# Swapping side chains on a minibinder against an anti-sigma factor antagonist

The target was an anti-sigma factor antagonist from Nocardioides.

Target sequence: MYAENDLLDIAVTDHGDQTLVTLRGELDLATQGTFRTQVIDLLVSGSNRLVIDLSELDFLDSTGLGALIGIRRRAHALQGSMTLVCPTHAVMELFSIAGLEKVFDIRPSLDVALDSGVPQA

Starting binder sequence: SNLDGYTLSQLIDMFIFRVTLLIRAYNLMKKLKAEGSKDAKEMYERIDNWAIRDIELGKILLSVIIERIEKGIN

Folding the sequences together gives this model.
Amino acid sequence: MYAENDLLDIAVTDHGDQTLVTLRGELDLATQGTFRTQVIDLLVSGSNRLVIDLSELDFLDSTGLGALIGIRRRAHALQGSMTLVCPTHAVMELFSIAGLEKVFDIRPSLDVALDSGVPQA
Amino acid sequence: SNLDGYTLSQLIDMFIFRVTLLIRAYNLMKKLKAEGSKDAKEMYERIDNWAIRDIELGKILLSVIIERIEKGIN
């Protein structure tokens, strides 16, 4: 099911009640289906606080953006959340062009995105 | 294909979103060209390269949409 597209590497790591999804390569027409399927499987399995790390993503087209929008809608419908990590200037500029920088919860780094709401004890 | 999982309505929405994004990208490219600074020239080239790749997606989306309409497939 997750087969045959070497242009995108997807790594999933648990961080407490958050799930980190790290993307490397290209999120585009050829790879967005695999990405959607894998993340929807996470949501269905109960992993509904998603942190999607885009910091090593080399390319993003409009179908990749559409996949991110669709996953956000699904996460919110399941009363979860989706936070994006977009440290590269190039990716942030694409979000600005798309008018989506205020639609997504976008953080500058992973350490800011992972559960900053818990008091330090 | 990666498009077989979408309804016709979803494909049309994707196409419209893509066109809107390209229009915004080209409007920004015009502003960057007028500014002409080193940073503006770099950004212009980045957006242009992105747009060239995204145009091919548009051709694929449009061809699938037309085929489904002609065959009555949702």

Every structure and binding outcome here was computed from models of the complex, and none was measured.

## Round 1: N2A/N27I/M29L/M43Q

By the model's reckoning, N2A/N27I/M29L/M43Q bound far more strongly than the starting design. Binder position 2 lost its hydrogen bond to the backbone of target A30, while Q43 lay against target E93 as methionine had. Binder positions 27 and 29 had no lasting contact before or after.

Elsewhere, binder D54 lost a hydrogen bond to target S62 but also escaped the like charge of target D61. Less repulsion may have helped, though no single swap could be credited. This variant became the parent, the design on which further swaps were made.

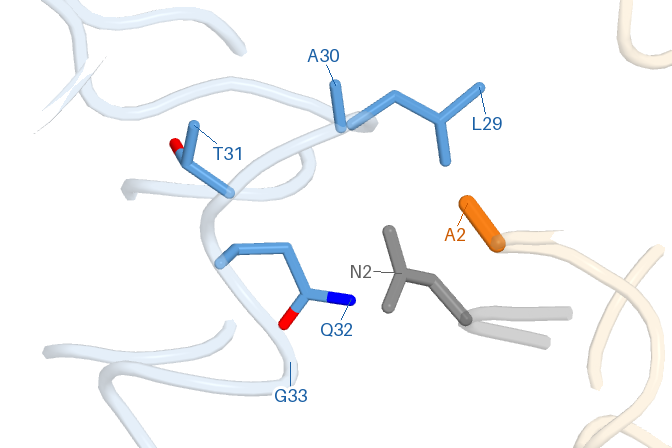
N2A near target L29, A30 and Q32, with the old side chain gray, the new one orange and target residues blue. Dashes in these pictures mark polar contacts in a single prediction; the text follows the consensus of the predictions, so the two can differ.

## Round 2: L3I

L3I made predicted binding weaker, so the parent stayed. In the binder's opening loop, leucine had rested on target L29, whereas isoleucine found no stable partner. The pose shifted, and binder L57 came away from target L29 and T63. Both side chains are hydrophobic and equal in size, so the cost probably came from isoleucine branching closer to the backbone.

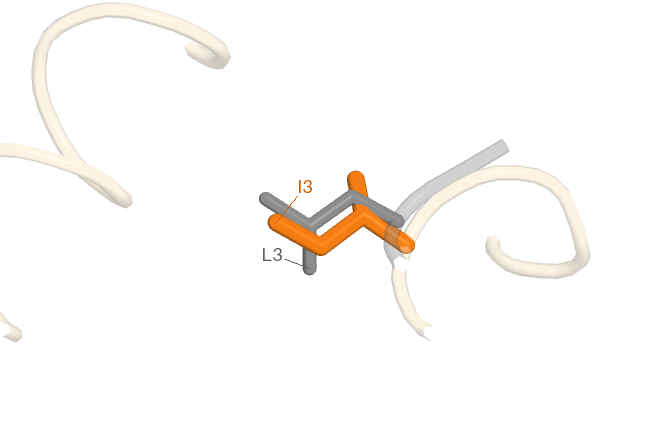
L3I, with the old binder laid onto the new pose.

## Round 3: R18F/R24K/R46V/R53M

With R18F/R24K/R46V/R53M introduced, computed affinity fell sharply, and the binder could not be placed reliably. In the parent, R46 had formed a salt bridge with target E93, and R53 with target E26 and D28. Binder R24 had hydrogen-bonded to the target backbone at I97 and A98, while R18 only grazed target S62. Removing positive charges opposite acidic residues was a plausible cause.

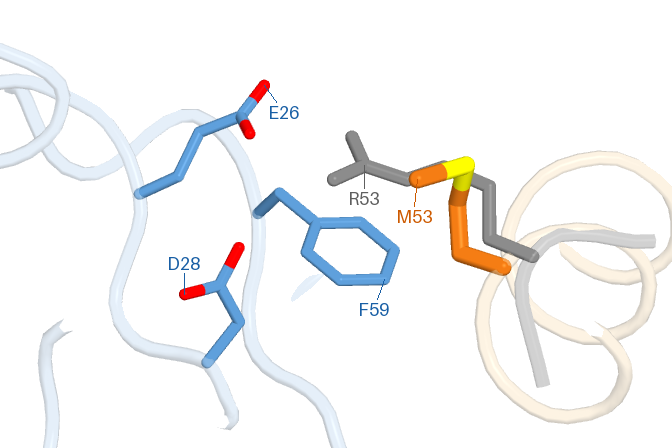
R53M laid onto the parent's pose, near target E26, D28 and F59.

## Round 4: M14K/F17V/R18N/R46Q

Computed against the parent, M14K/F17V/R18N/R46Q was strongly negative for binding and gave no trustworthy pose. Binder M14 had touched target T63, and F17 had covered target S62 and L65. Valine offers much less surface than an aromatic ring, and glutamine lacks the charge that paired R46 with target E93. Either loss could have mattered.

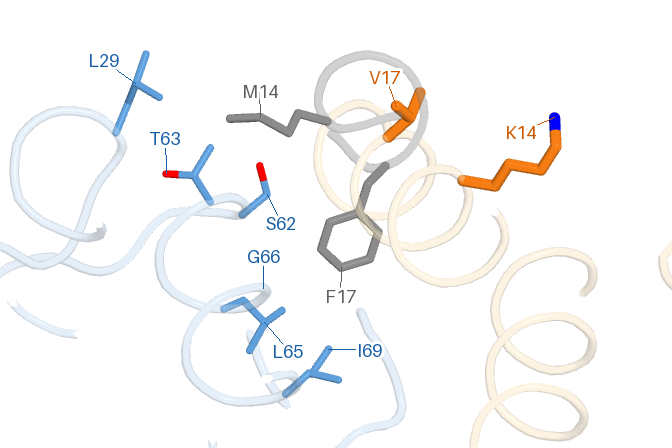
F17V and M14K near target S62, T63, L65 and I69.

## Round 5: R24Q/A25L/Q43K/R53K

For R24Q/A25L/Q43K/R53K, the predicted outcome was a large loss of affinity. Binder L25 gained packing against target I97, and K43 a salt bridge with target E93. However, Q24 lacked arginine's backbone hydrogen bonds, and K53 let go of target E26, D28 and F59. The new contacts apparently failed to repay the losses, and the parent was retained.

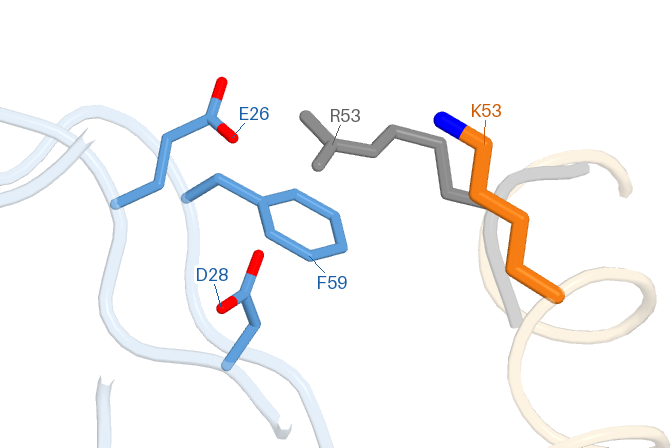
R53K near target E26, D28 and F59.

## Round 6: W50T

The model judged W50T a far weaker binder than the parent and could not settle on its placement. Binder W50 had lain against target F59 and L94 while hydrogen-bonding to the backbone of target L60. Tryptophan combines a broad nonpolar face with a hydrogen-bond donor, and threonine was presumably too small to do either job here.

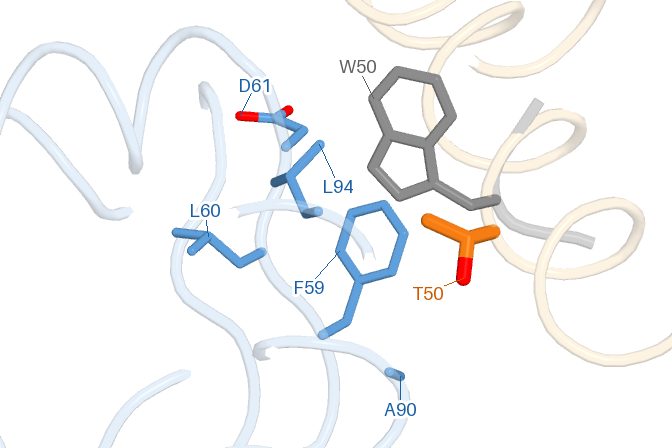
W50T laid onto the parent's pose, near target F59, L60 and L94.

## Round 7: R24L

R24L strengthened predicted binding and was carried forward. Leucine gave up arginine's hydrogen bonds to the target backbone at I97 and A98 and only brushed I97, so its own contacts did not explain the gain.

The benefit may have been indirect. Binder F17 reached target I69, and R18 packed against target S62 and formed a salt bridge with target D61. Against that, binder R53 lost target D28, and L57 lost target T63.

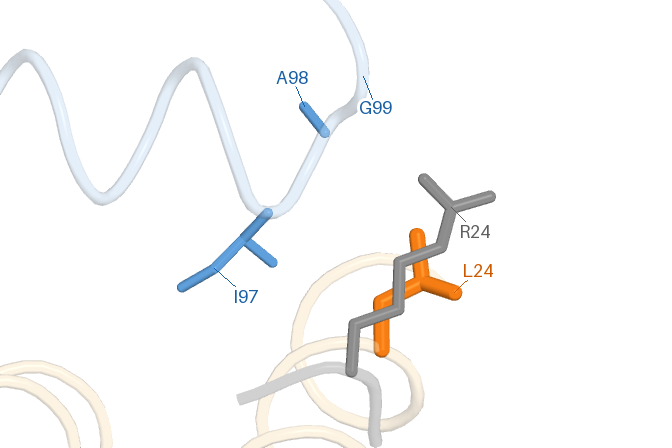
R24L near target I97, A98 and G99.

## Round 8: A2N/K59R

With A2N/K59R in place, modelled affinity held about steady, and the parent was kept. Binder N2 regained its hydrogen bond to the backbone of target A30, while binder position 59 stayed out of contact. A bond from a loop near the chain's end may be worth little, since water competes for the same groups.

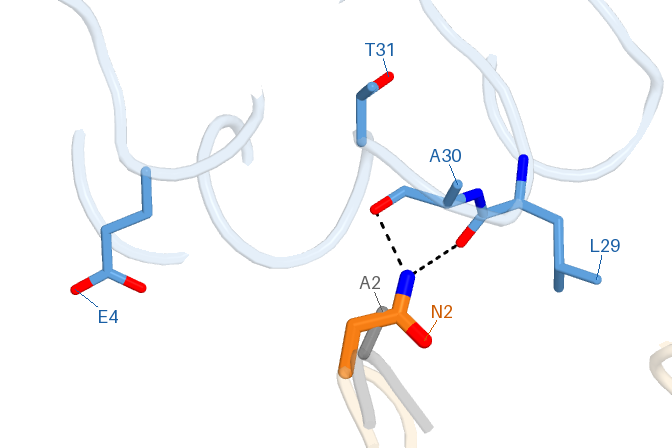
A2N near target L29, A30 and T31.

## Round 9: R53W/L57W

Compared with the parent, R53W/L57W was computed to be very unfavorable, with no dependable pose. Binder R53 had paired with target E26 and leaned on target F59, while L57 had fitted against target D28, L29 and D61. Two bulky rings probably crowded this largely acidic patch, besides removing a complementary charge.

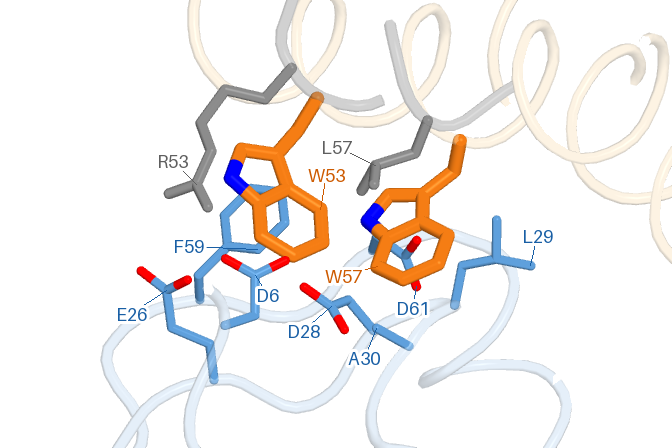
R53W and L57W laid onto the parent's pose, near target E26, D28, L29, F59 and D61.

## Round 10: D48R/L57N

The prediction for D48R/L57N was a gain of affinity, and it became the parent. Leucine had presented a nonpolar surface to target D28 and D61. Binder N57 hydrogen-bonded to both while still touching target L29, although binder L21 and A25 eased off target I97. Binder position 48 made no regular contact, so L57N was the likelier contributor, but added positive charge from D48R could have helped at a distance.

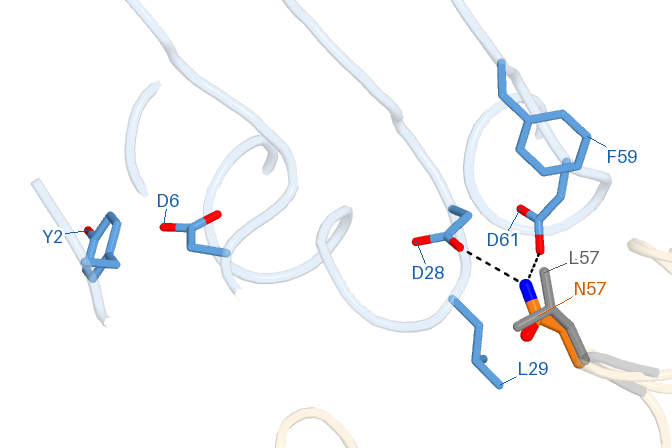
L57N near target D28, L29 and D61.

## Round 11: Y6K/L24R/D39E/R53P

By the model's estimate, Y6K/L24R/D39E/R53P bound more weakly than the parent. Binder K6 exchanged tyrosine's hydrogen bond with target Q32 for a place near the like charge of target R36. Binder P53 still touched target F59 but lost the salt bridge to target E26, and proline tends to disrupt helices. Binder R24 reversed an earlier favorable swap, while E39 stayed clear of the target. Several costs may have added up.

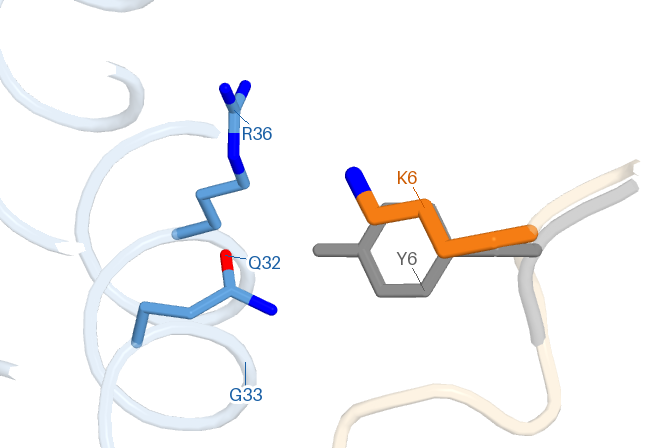
Y6K near target Q32, G33 and R36.

## Round 12: A25P/R46L

A25P/R46L made predicted binding much weaker and left the pose uncertain. Binder R46 had offered a hydrogen bond to target H89 and a salt bridge to target E93, neither possible for leucine's side chain. Binder A25 had hardly met target I97, but proline there could have distorted the first helix. The two effects could not be separated.

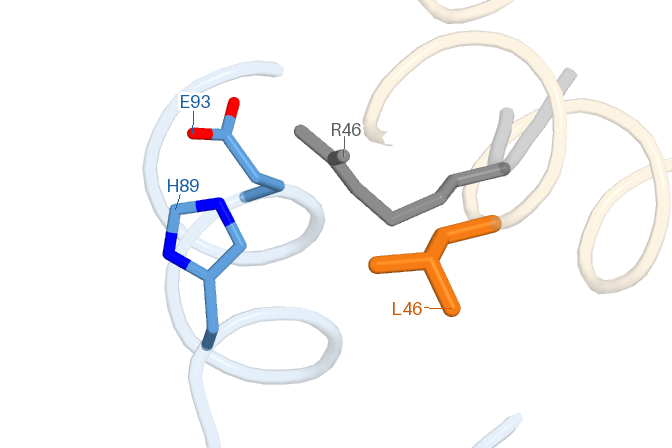
R46L near target H89 and E93.

## Round 13: Y6L/R18S/Q43E/R53K

Once Y6L/R18S/Q43E/R53K was introduced, computed affinity dropped steeply. Binder S18 lost arginine's salt bridge to target D61 and hydrogen bond to target T63. Binder L6 could not hydrogen-bond to target Q32, and E43 set a negative charge beside target E93. This time K53 kept the contacts with target E26 and F59, pointing suspicion toward the other swaps.

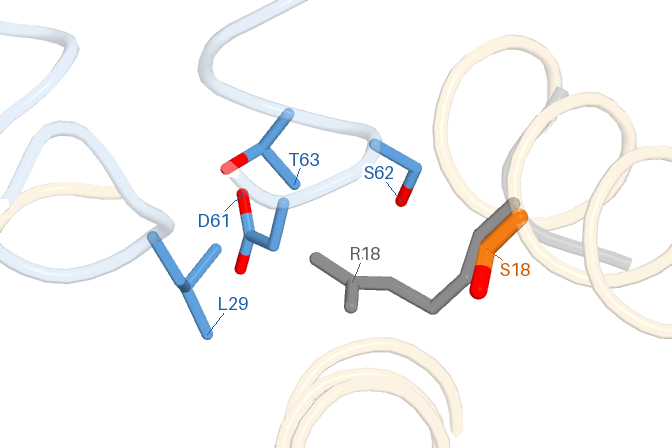
R18S near target D61, S62 and T63.

## Round 14: L24R/L29M/Q43M/N57L

Modelled against the parent, L24R/L29M/Q43M/N57L was negative for binding. Each swap restored a starting residue. Binder R24 recovered a bond to the backbone of target I97, M43 packed against target E93, and M29 remained out of contact. Binder L57 forfeited the hydrogen bonds to target D28 and D61, and R46 lost its bond to target H89. The result agreed with rounds 7 and 10 without isolating a cause.

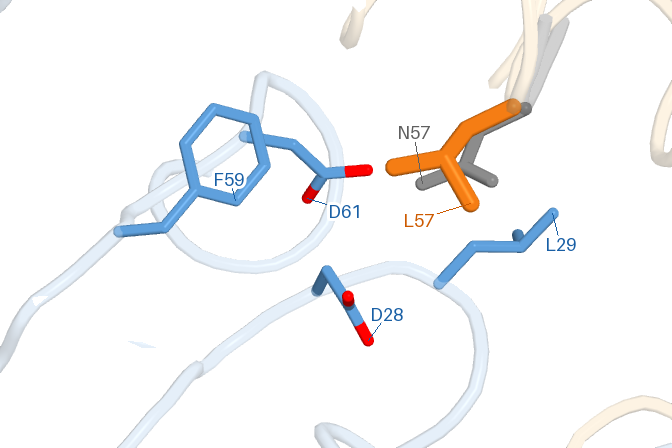
N57L near target D28, L29 and D61.

## Round 15: N57Q

For N57Q, the predicted outcome was a loss of affinity. Glutamine kept the hydrogen bond to target D28 and the packing against target L29 but missed target D61. It carries the same amide on a chain one carbon longer, which suggested that asparagine's length suited bridging both aspartates. The parent kept N57.

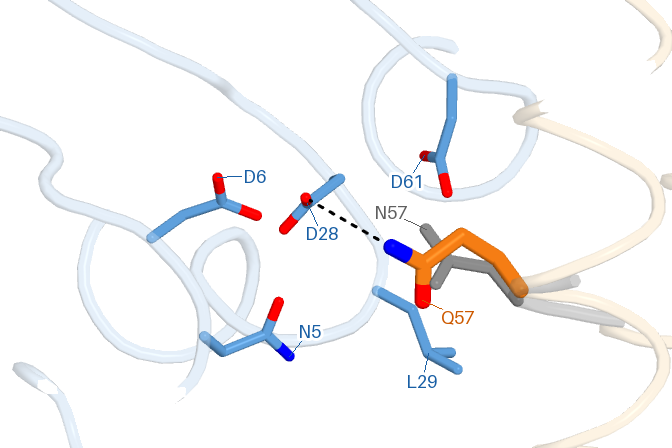
N57Q near target D28, L29 and D61.

## Round 16: L24K/V64I

The model rated L24K/V64I about as good a binder as the parent, which stayed in place. Binder K24 rested on target I97 as leucine had, probably through its hydrocarbon stem, and L21 regained contact with the same residue. Binder position 64 had no persistent partner. Position 24 thus seemed not to require a wholly nonpolar side chain.

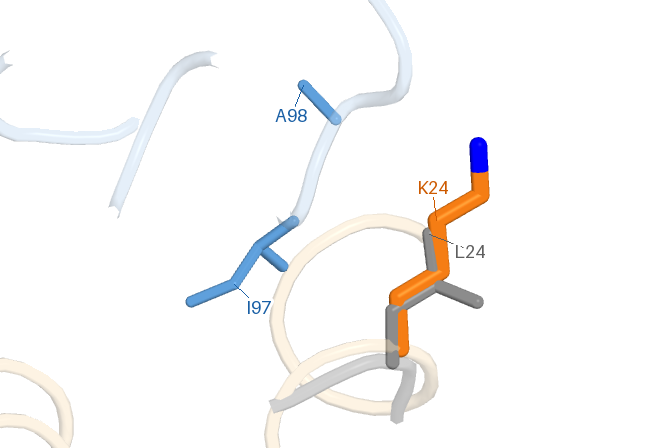
L24K near target I97 and A98.

## Round 17: L21A

L21A greatly weakened predicted binding. Binder L21 had nestled among target S62, L94 and A98, whereas alanine only skimmed target S62 and I97. Trimming the side chain likely left a gap over this mostly nonpolar surface, which new packing between binder Y6 and target Q32 did not offset.

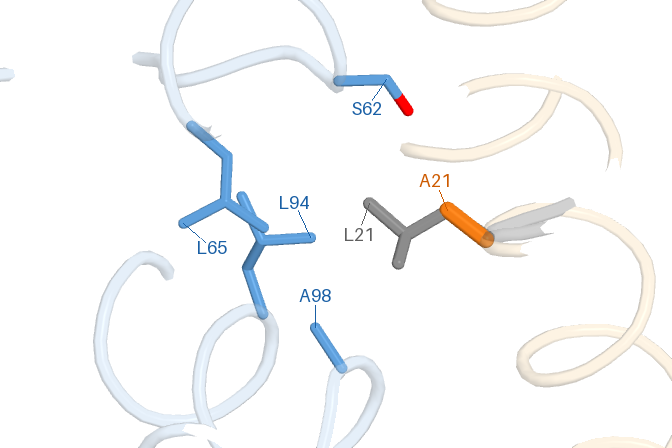
L21A near target S62, L65, L94 and A98.

## Round 18: L21H/W50M

With L21H/W50M introduced, expected affinity fell far below the parent's. Binder H21 still touched target S62 and L94 and added a hydrogen bond to the latter's backbone. Binder M50 retained target F59 and L94 but lost target D61 and the bond to the backbone of target L60. Binder N57 also lost its bond to target D28. Burying a polar histidine, losing the tryptophan ring, or both could have been responsible.

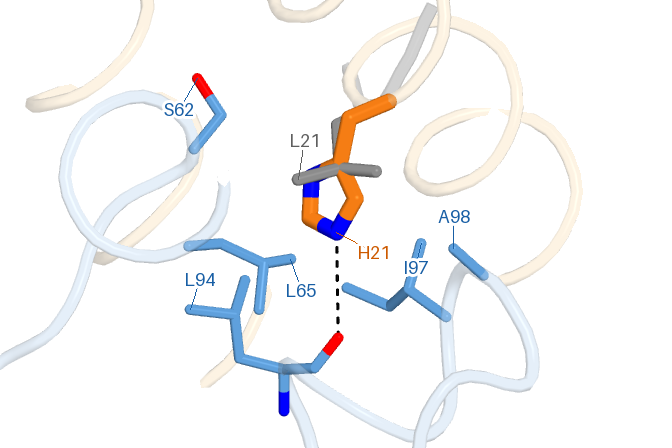
L21H near target S62, L94, I97 and A98.

## The best design and what the target favored

The best design by prediction came from round 10 and carried N2A/R24L/N27I/M29L/M43Q/D48R/L57N. It was computed to bind far better than the start, with a confidently modelled interface.

Final binder sequence: SALDGYTLSQLIDMFIFRVTLLILAYILLKKLKAEGSKDAKEQYERIRNWAIRDIENGKILLSVIIERIEKGIN

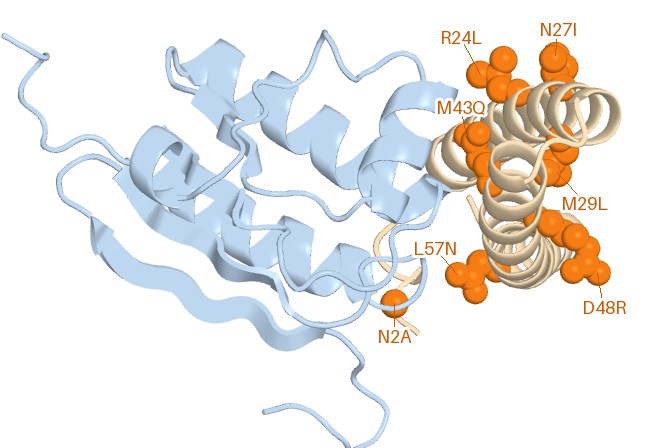
The final complex, with the target pale blue, the binder pale orange and side chains that differ from the start as orange spheres.

The predictions favored large hydrophobic side chains over the target surface around F59, S62, L65, L94 and A98. Single swaps supported binder W50 and L21 most clearly, while the evidence for F17 came from a combined change. Binder L3 suited target L29 better than isoleucine did. Beside target I97, binder position 24 did better with leucine than arginine and appeared to tolerate lysine.

Around that core, the predictions favored polar partners for the target's acids. Binder N57 bridged target D28 and D61, and binder R18, R46 and R53 paired with target D61, E93 and E26 respectively, though none of these arginines was tested alone.

The models argued against shrinking the core residues or lengthening N57. Less directly, they disfavored prolines in the helices, bulky rings over the acidic patch, and like charges beside target R36 or E93.